Side-chain substitutions in a minibinder for a DUF1989 domain-containing protein

The target is a bacterial DUF1989 domain-containing protein: MSETATTYAAREHARAQEGSVVETQPTVPSTSIGDPPAGVEARDVLWEETLGAGGYAARTLPVGSRLRLVDLEGDTCVALVLHRADRPIERLCLPDTVKLQWQAYPGPGYLLLSDMGRVLASLLEDTAGRHDTFCGTSLPGEIESRHGSDAHGGALRSGRERLLLALAKHGLAERDLPTAINLFKGVRIEADGAITFLPDSSRPGAHVLLRAEQDVLVSVAVAPHRLDPRPAYRAGKVRLTAWRGRPPADDDPVRNASPEARRAFENTAEELALGLRAGGAR

The starting binder is: SREEKLLKEAIEELKKLVKEVEKGSPAQKMGLVVIAAAEMYIPKGNYRPYQSLVEFQIEKVKKKLS

Structure prediction before any mutation:
Amino acid sequence: MSETATTYAAREHARAQEGSVVETQPTVPSTSIGDPPAGVEARDVLWEETLGAGGYAARTLPVGSRLRLVDLEGDTCVALVLHRADRPIERLCLPDTVKLQWQAYPGPGYLLLSDMGRVLASLLEDTAGRHDTFCGTSLPGEIESRHGSDAHGGALRSGRERLLLALAKHGLAERDLPTAINLFKGVRIEADGAITFLPDSSRPGAHVLLRAEQDVLVSVAVAPHRLDPRPAYRAGKVRLTAWRGRPPADDDPVRNASPEARRAFENTAEELALGLRAGGAR
Amino acid sequence: SREEKLLKEAIEELKKLVKEVEKGSPAQKMGLVVIAAAEMYIPKGNYRPYQSLVEFQIEKVKKKLS
């Protein structure tokens, strides 16, 4: 009886400091370890996480690693940012991503580019098909306005606040937070310029598969899309699984999809080669 | 801020140009996308990459109009 009341307060505080624990649900199963994805050896799995509403995580991926995100319930929205792991001043730049590829709507083969014209990650697979490179993650005032200051006892936060907590675990601050890509919730820009929110952007079991093209820090937050009109704070569950893989070969179809892709991969390879020379024997 | 003002001015220029290109063209569609993205992002304060994107799109549209 008394332990539950005290434990609740302690768990709320601890969850504010952690990036992978579902807030406010002390009995929610934390077991996210399942069988590896088809064709993946258990020994190659780097980590797994399952995040619900208000969840966040920050994890590193070595170059060549895959990250699969699965929309477990068909209603998640995952705000994702990327930093180069050993030089986080280089980070995801969505305006440059759109500009250099001349494509604002993500799909298979889409590159997530840094502000230095290099590839941080490639979108290898996408069974959802609707994502958002425009809106960024939700802001504190937006959550308060749409869901009230006491949404779920005041514990549910904006995606911005959650991403800042994720970044803080790695010594990064507000000035390091770029515009996040929203996965599993998309928008469409209409012919008259209006932004249409696409609530049916995903389905249970839909996934995206990313390949790290450099050593990256992946930071994610699960919060409602900023244009989601629903008054309830809804953000579903996402499962993240990361595993070792090989960097792309010279004949990789994503690398070779366009002159712009080839140039971006060449820029990336040049940077990796310089880092190896600076770091020692080459 | 000065950076915010410059971005807003660039957005207004692009809005004018987008009205002049062929409806449904790739240049118009991307211009509308870039305008919407830049306007949605103004409250977040990261103006320079969006200004670069808007200015790039202005040049693309001008080429289609010439």

All structures and binding outcomes described here are computed predictions, not measurements.

The first variant carries Y50R and F56Y, which together seem strongly unfavorable to predicted binding. In the binder's third helix, Y50 lies against target P95, and F56 against target K99 and W102. The variant cannot be placed on the target with confidence. Arginine may be a poor replacement for an aromatic ring beside proline, but the hydroxyl added at 56 could also be responsible.

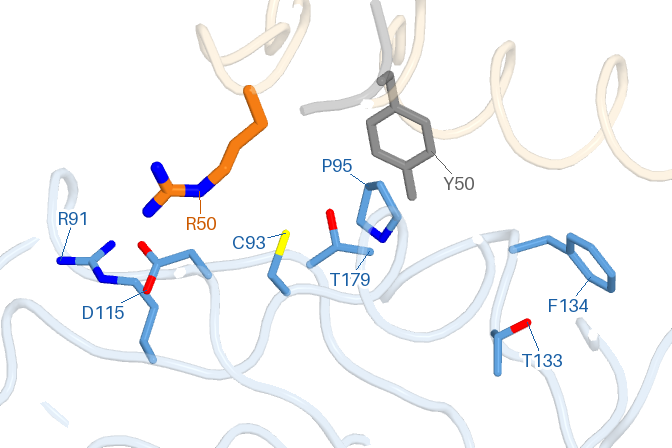
Y50R overlaid on the earlier pose near target C93, P95 and D115, with the old side chain gray, the new one orange and target residues blue. These views use one predicted model apiece and draw its polar contacts as dashes; only those that persist from model to model count as bonds in the text.

If you make V33N in the starting binder, predicted binding drops sharply. V33, in the second helix, sits against target F134 and I189, and with asparagine no reliable complex emerges. In this background, the interface may depend on valine's nonpolar contact too much to accept a polar amide.

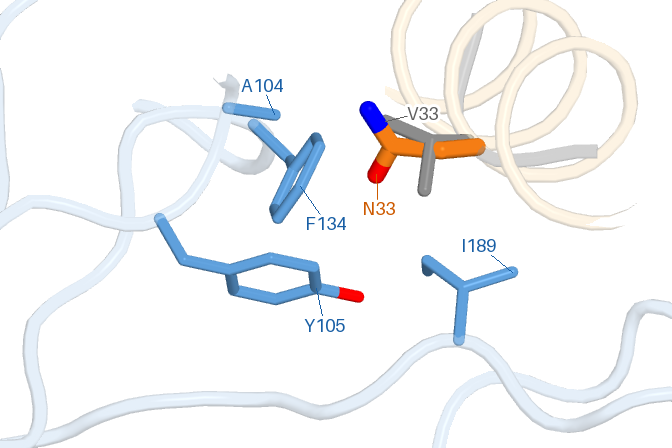
V33N overlaid on the earlier pose near target A104, Y105, F134 and I189.

Applied together, M30F and L53A yield a much looser predicted binder. Binder M30 originally meets target W102, while L53 rests on target P95 and K99. The variant has no well-defined binding mode. One side chain becomes bulkier and the other shorter, and this pair alone cannot separate their effects.

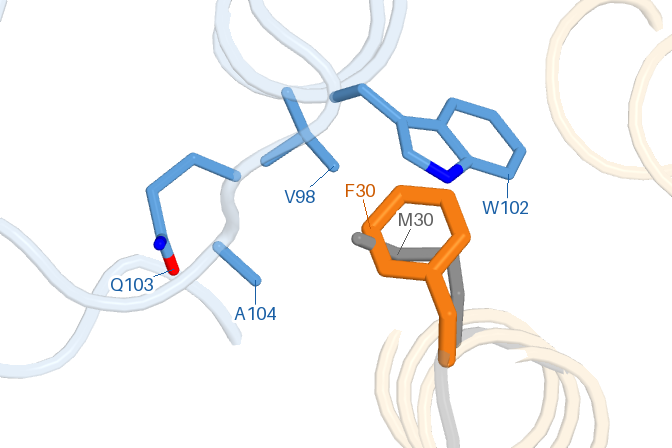
M30F overlaid on the earlier pose near target V98, W102, Q103 and A104.

The binder with M30F alone is expected to bind about as avidly as the running best, still the starting design. Phenylalanine keeps the contact with target W102 and reaches V98 and Q103, although binder Q57 loses touch with W102. Since the ring is tolerated, the preceding loss probably comes from L53A or from the combination. M30F is not kept.

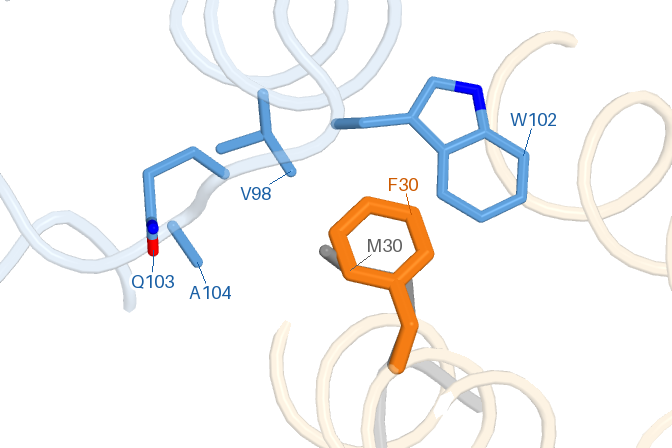
M30F beside target V98, W102, Q103 and A104.

It seems that M30A, placed in the running best, is very unfavorable to predicted binding. Where methionine lay against target W102, only a methyl group remains, and the binder's placement becomes uncertain. Taken with M30F, this suggests that position 30 needs a large nonpolar side chain to cover the tryptophan.

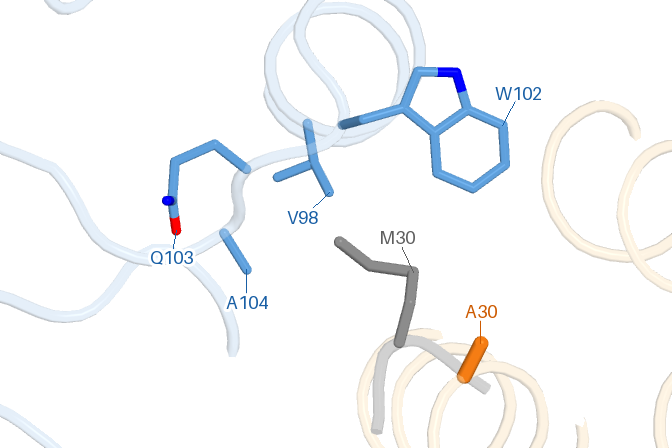
M30A with target V98, W102, Q103 and A104.

If you make Y41N, predicted binding rises greatly. Tyrosine in the binder's second helix simply leans on target T179, whereas asparagine hydrogen-bonds to both T179 and the backbone of target F134. A compact amide appears to match these polar groups better than a large ring does. Around target W102, binder P26 gains a contact while F56 and Q57 lose theirs. This variant becomes the running best.

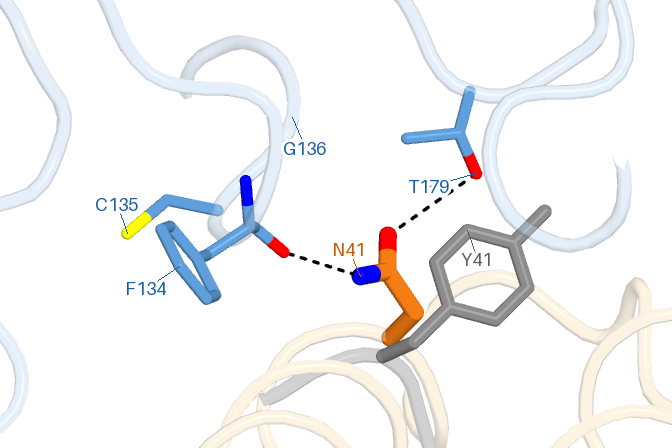
Y41N beside target F134, C135, G136 and T179.

K60D, applied to this new binder, yields a predicted equivalent of the running best. Both lysine and aspartate touch target W102, and binder F56 replaces P26 against that ring. Charge seems to matter little at this spot in the third helix, and K60 stays.

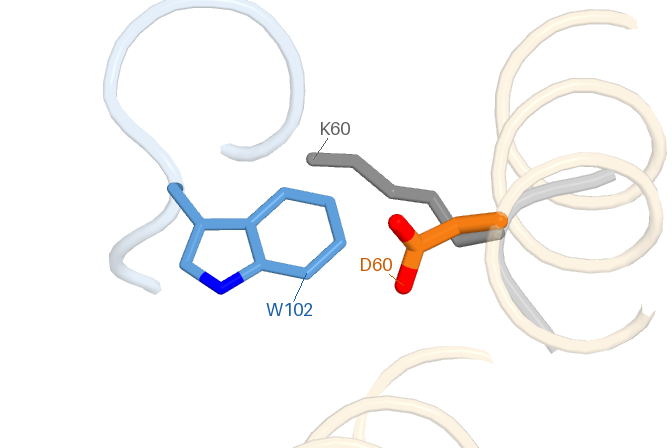
K60D beside target W102.

The binder with M30I and N41T is expected to bind far less avidly than the running best. Isoleucine still meets target W102, but threonine only grazes target T179, and both hydrogen bonds of N41 disappear. Binder K44 also loses a hydrogen bond to the backbone of target T137. The missing polar contacts are a plausible cause, although the branched isoleucine may contribute.

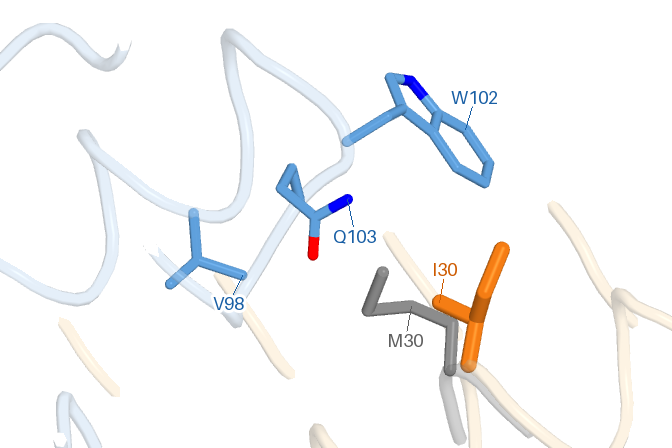
M30I beside target V98, W102 and Q103.

Placed in the running best, P49A seems strongly unfavorable to predicted binding. This proline in the binder's third helix touches target C93 and P95, while alanine reaches only P95. The bond from binder K44 to target T137 is again lost, and contacts around target W102 rearrange. In this background, proline may help set how the whole binder sits.

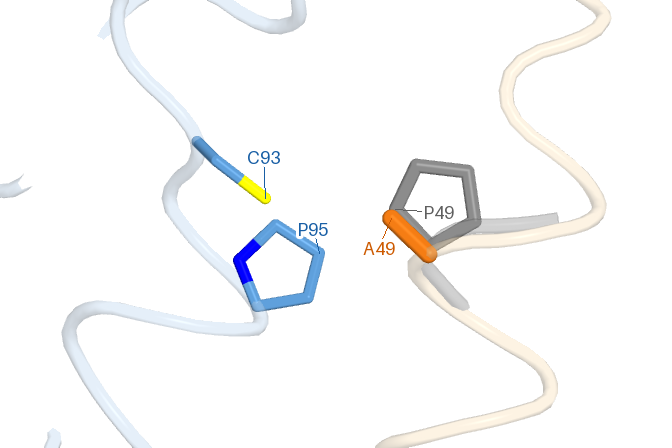
P49A beside target C93 and P95.

If you make K44H, predicted binding goes up. Lysine, at the end of the binder's second helix, bonds to the backbone of target T137 and lies against L139, but puts a positive charge near target R226. Histidine keeps both contacts, adds packing against T137 and hydrogen-bonds to target R160. Binder P43 also comes to rest on L139. A mostly neutral ring probably suits this arginine-bearing patch better, and K44H joins Y41N in the running best.

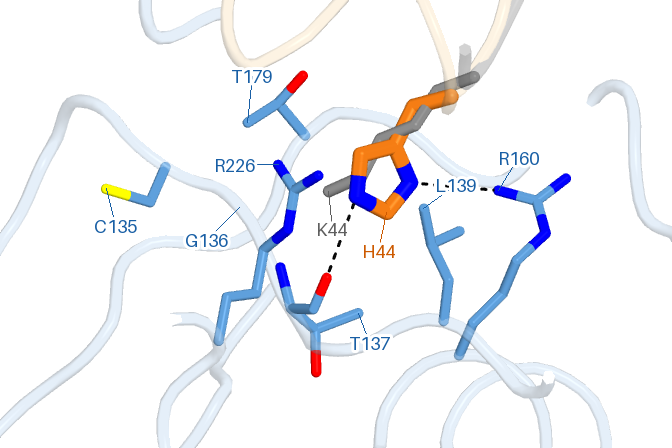
K44H beside target T137, L139, R160 and R226.

A27E, applied to this binder, yields a far looser binder in the predictions. A27, early in the second helix, only brushes target W102, and the glutamate variant has no dependable bound arrangement. There may be too little room for the longer side chain, or too little water for its charge.

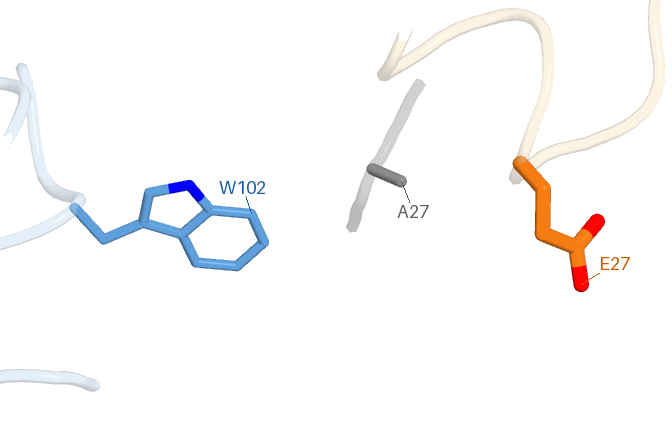
A27E overlaid on the earlier pose near target W102.

The binder with V33N and N46A is expected to bind more avidly than the running best. N33 keeps valine's contacts with target F134 and I189 and adds A104. In the binder's loop, N46 gives up a hydrogen bond to the backbone of target L177, and alanine scarcely reaches target T179. These contacts do not clearly explain the gain, and neither substitution can take sole credit. V33N was very damaging in the starting design, so its effect appears to depend on context, perhaps on anchoring by N41 and H44, or on A46. Both substitutions are carried forward.

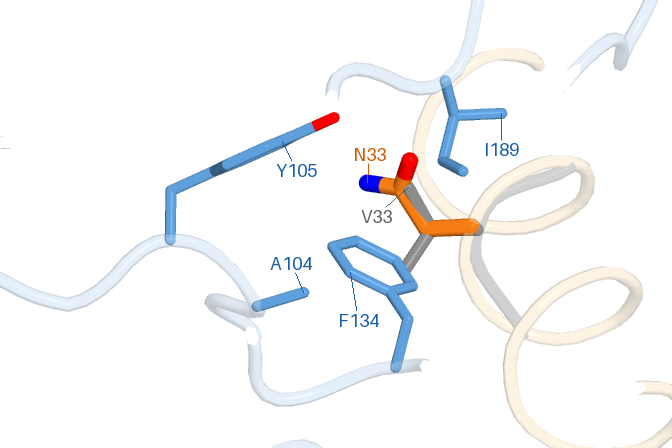
V33N beside target A104, Y105, F134 and I189.

It seems that P49S is inconsequential for predicted binding. In the current running best, binder P49 touches only target P95, and serine does the same. The contrast with P49A could reflect either the side chain or the changed background, in which there is no contact with target C93 to lose. Proline is retained.

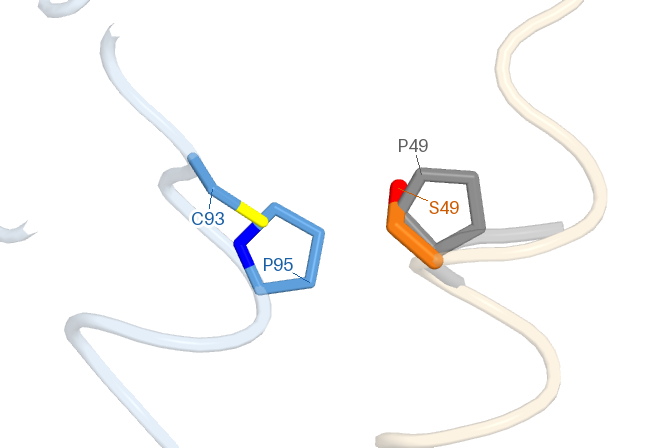
P49S beside target C93 and P95.

If you make S52D, predicted binding stays about where it is. Serine in the binder's third helix hydrogen-bonds to target K99, while aspartate finds no lasting partner despite its complementary charge. That hydrogen bond therefore appears dispensable. The running best keeps S52.

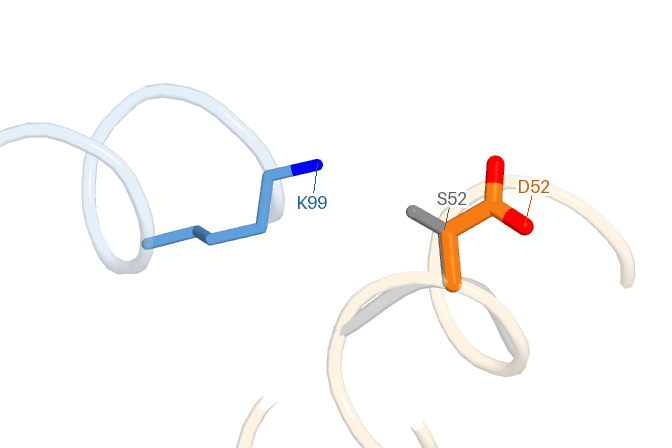
S52D near target K99.

Applied together, M30A and N41R yield a much looser predicted binder. Binder M30 had covered target W102 and Q103, and N41 had bonded to target F134 and T179. With both replaced, no convincing complex is found. Arginine may be too long for the asparagine's site, but M30A was already very damaging by itself in the starting design, so the share due to N41R is unknown.

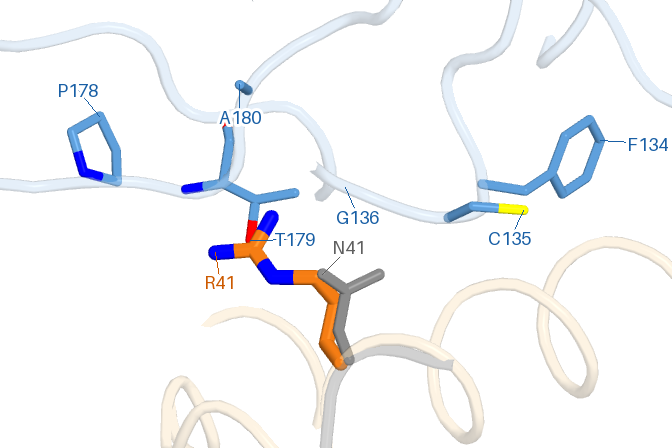
N41R overlaid on the earlier pose near target F134, G136, P178 and T179.

The best design overall carries V33N, Y41N, K44H and N46A, and is predicted to bind far better than the starting binder, with a confidently modelled interface.

Its sequence is: SREEKLLKEAIEELKKLVKEVEKGSPAQKMGLNVIAAAEMNIPHGAYRPYQSLVEFQIEKVKKKLS

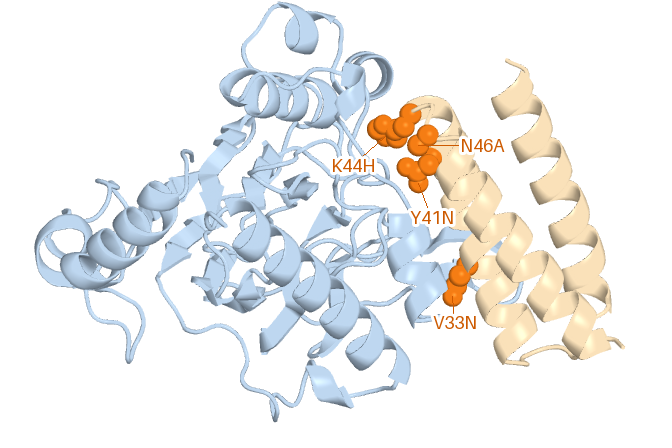
The final complex, with the target pale blue, the binder pale orange and the side chains that differ from the start as orange spheres.

The predictions favor a binder whose second helix offers two polar anchors: asparagine at 41, bonding to target T179 and the F134 backbone, and histidine at 44, bonding to target R160 and the T137 backbone. They also favor a large nonpolar side chain at 30, methionine or phenylalanine, against target W102. Between these sites, binder A36, A37 and M40 supply nonpolar packing. Position 33 accepts valine, while asparagine is favored there only in the variant that also has N41, H44 and A46.

In the binder's third helix, the predictions support keeping P49, Y50 and L53 against target P95, although serine can serve at 49 in the final background and the evidence for 50 and 53 comes from paired substitutions. Positions 52 and 60 tolerate aspartate without benefit. The choices to avoid are alanine at 30 or 49, glutamate at 27, tyrosine at 41 and probably threonine or arginine there too, and lysine at 44, close to target R226.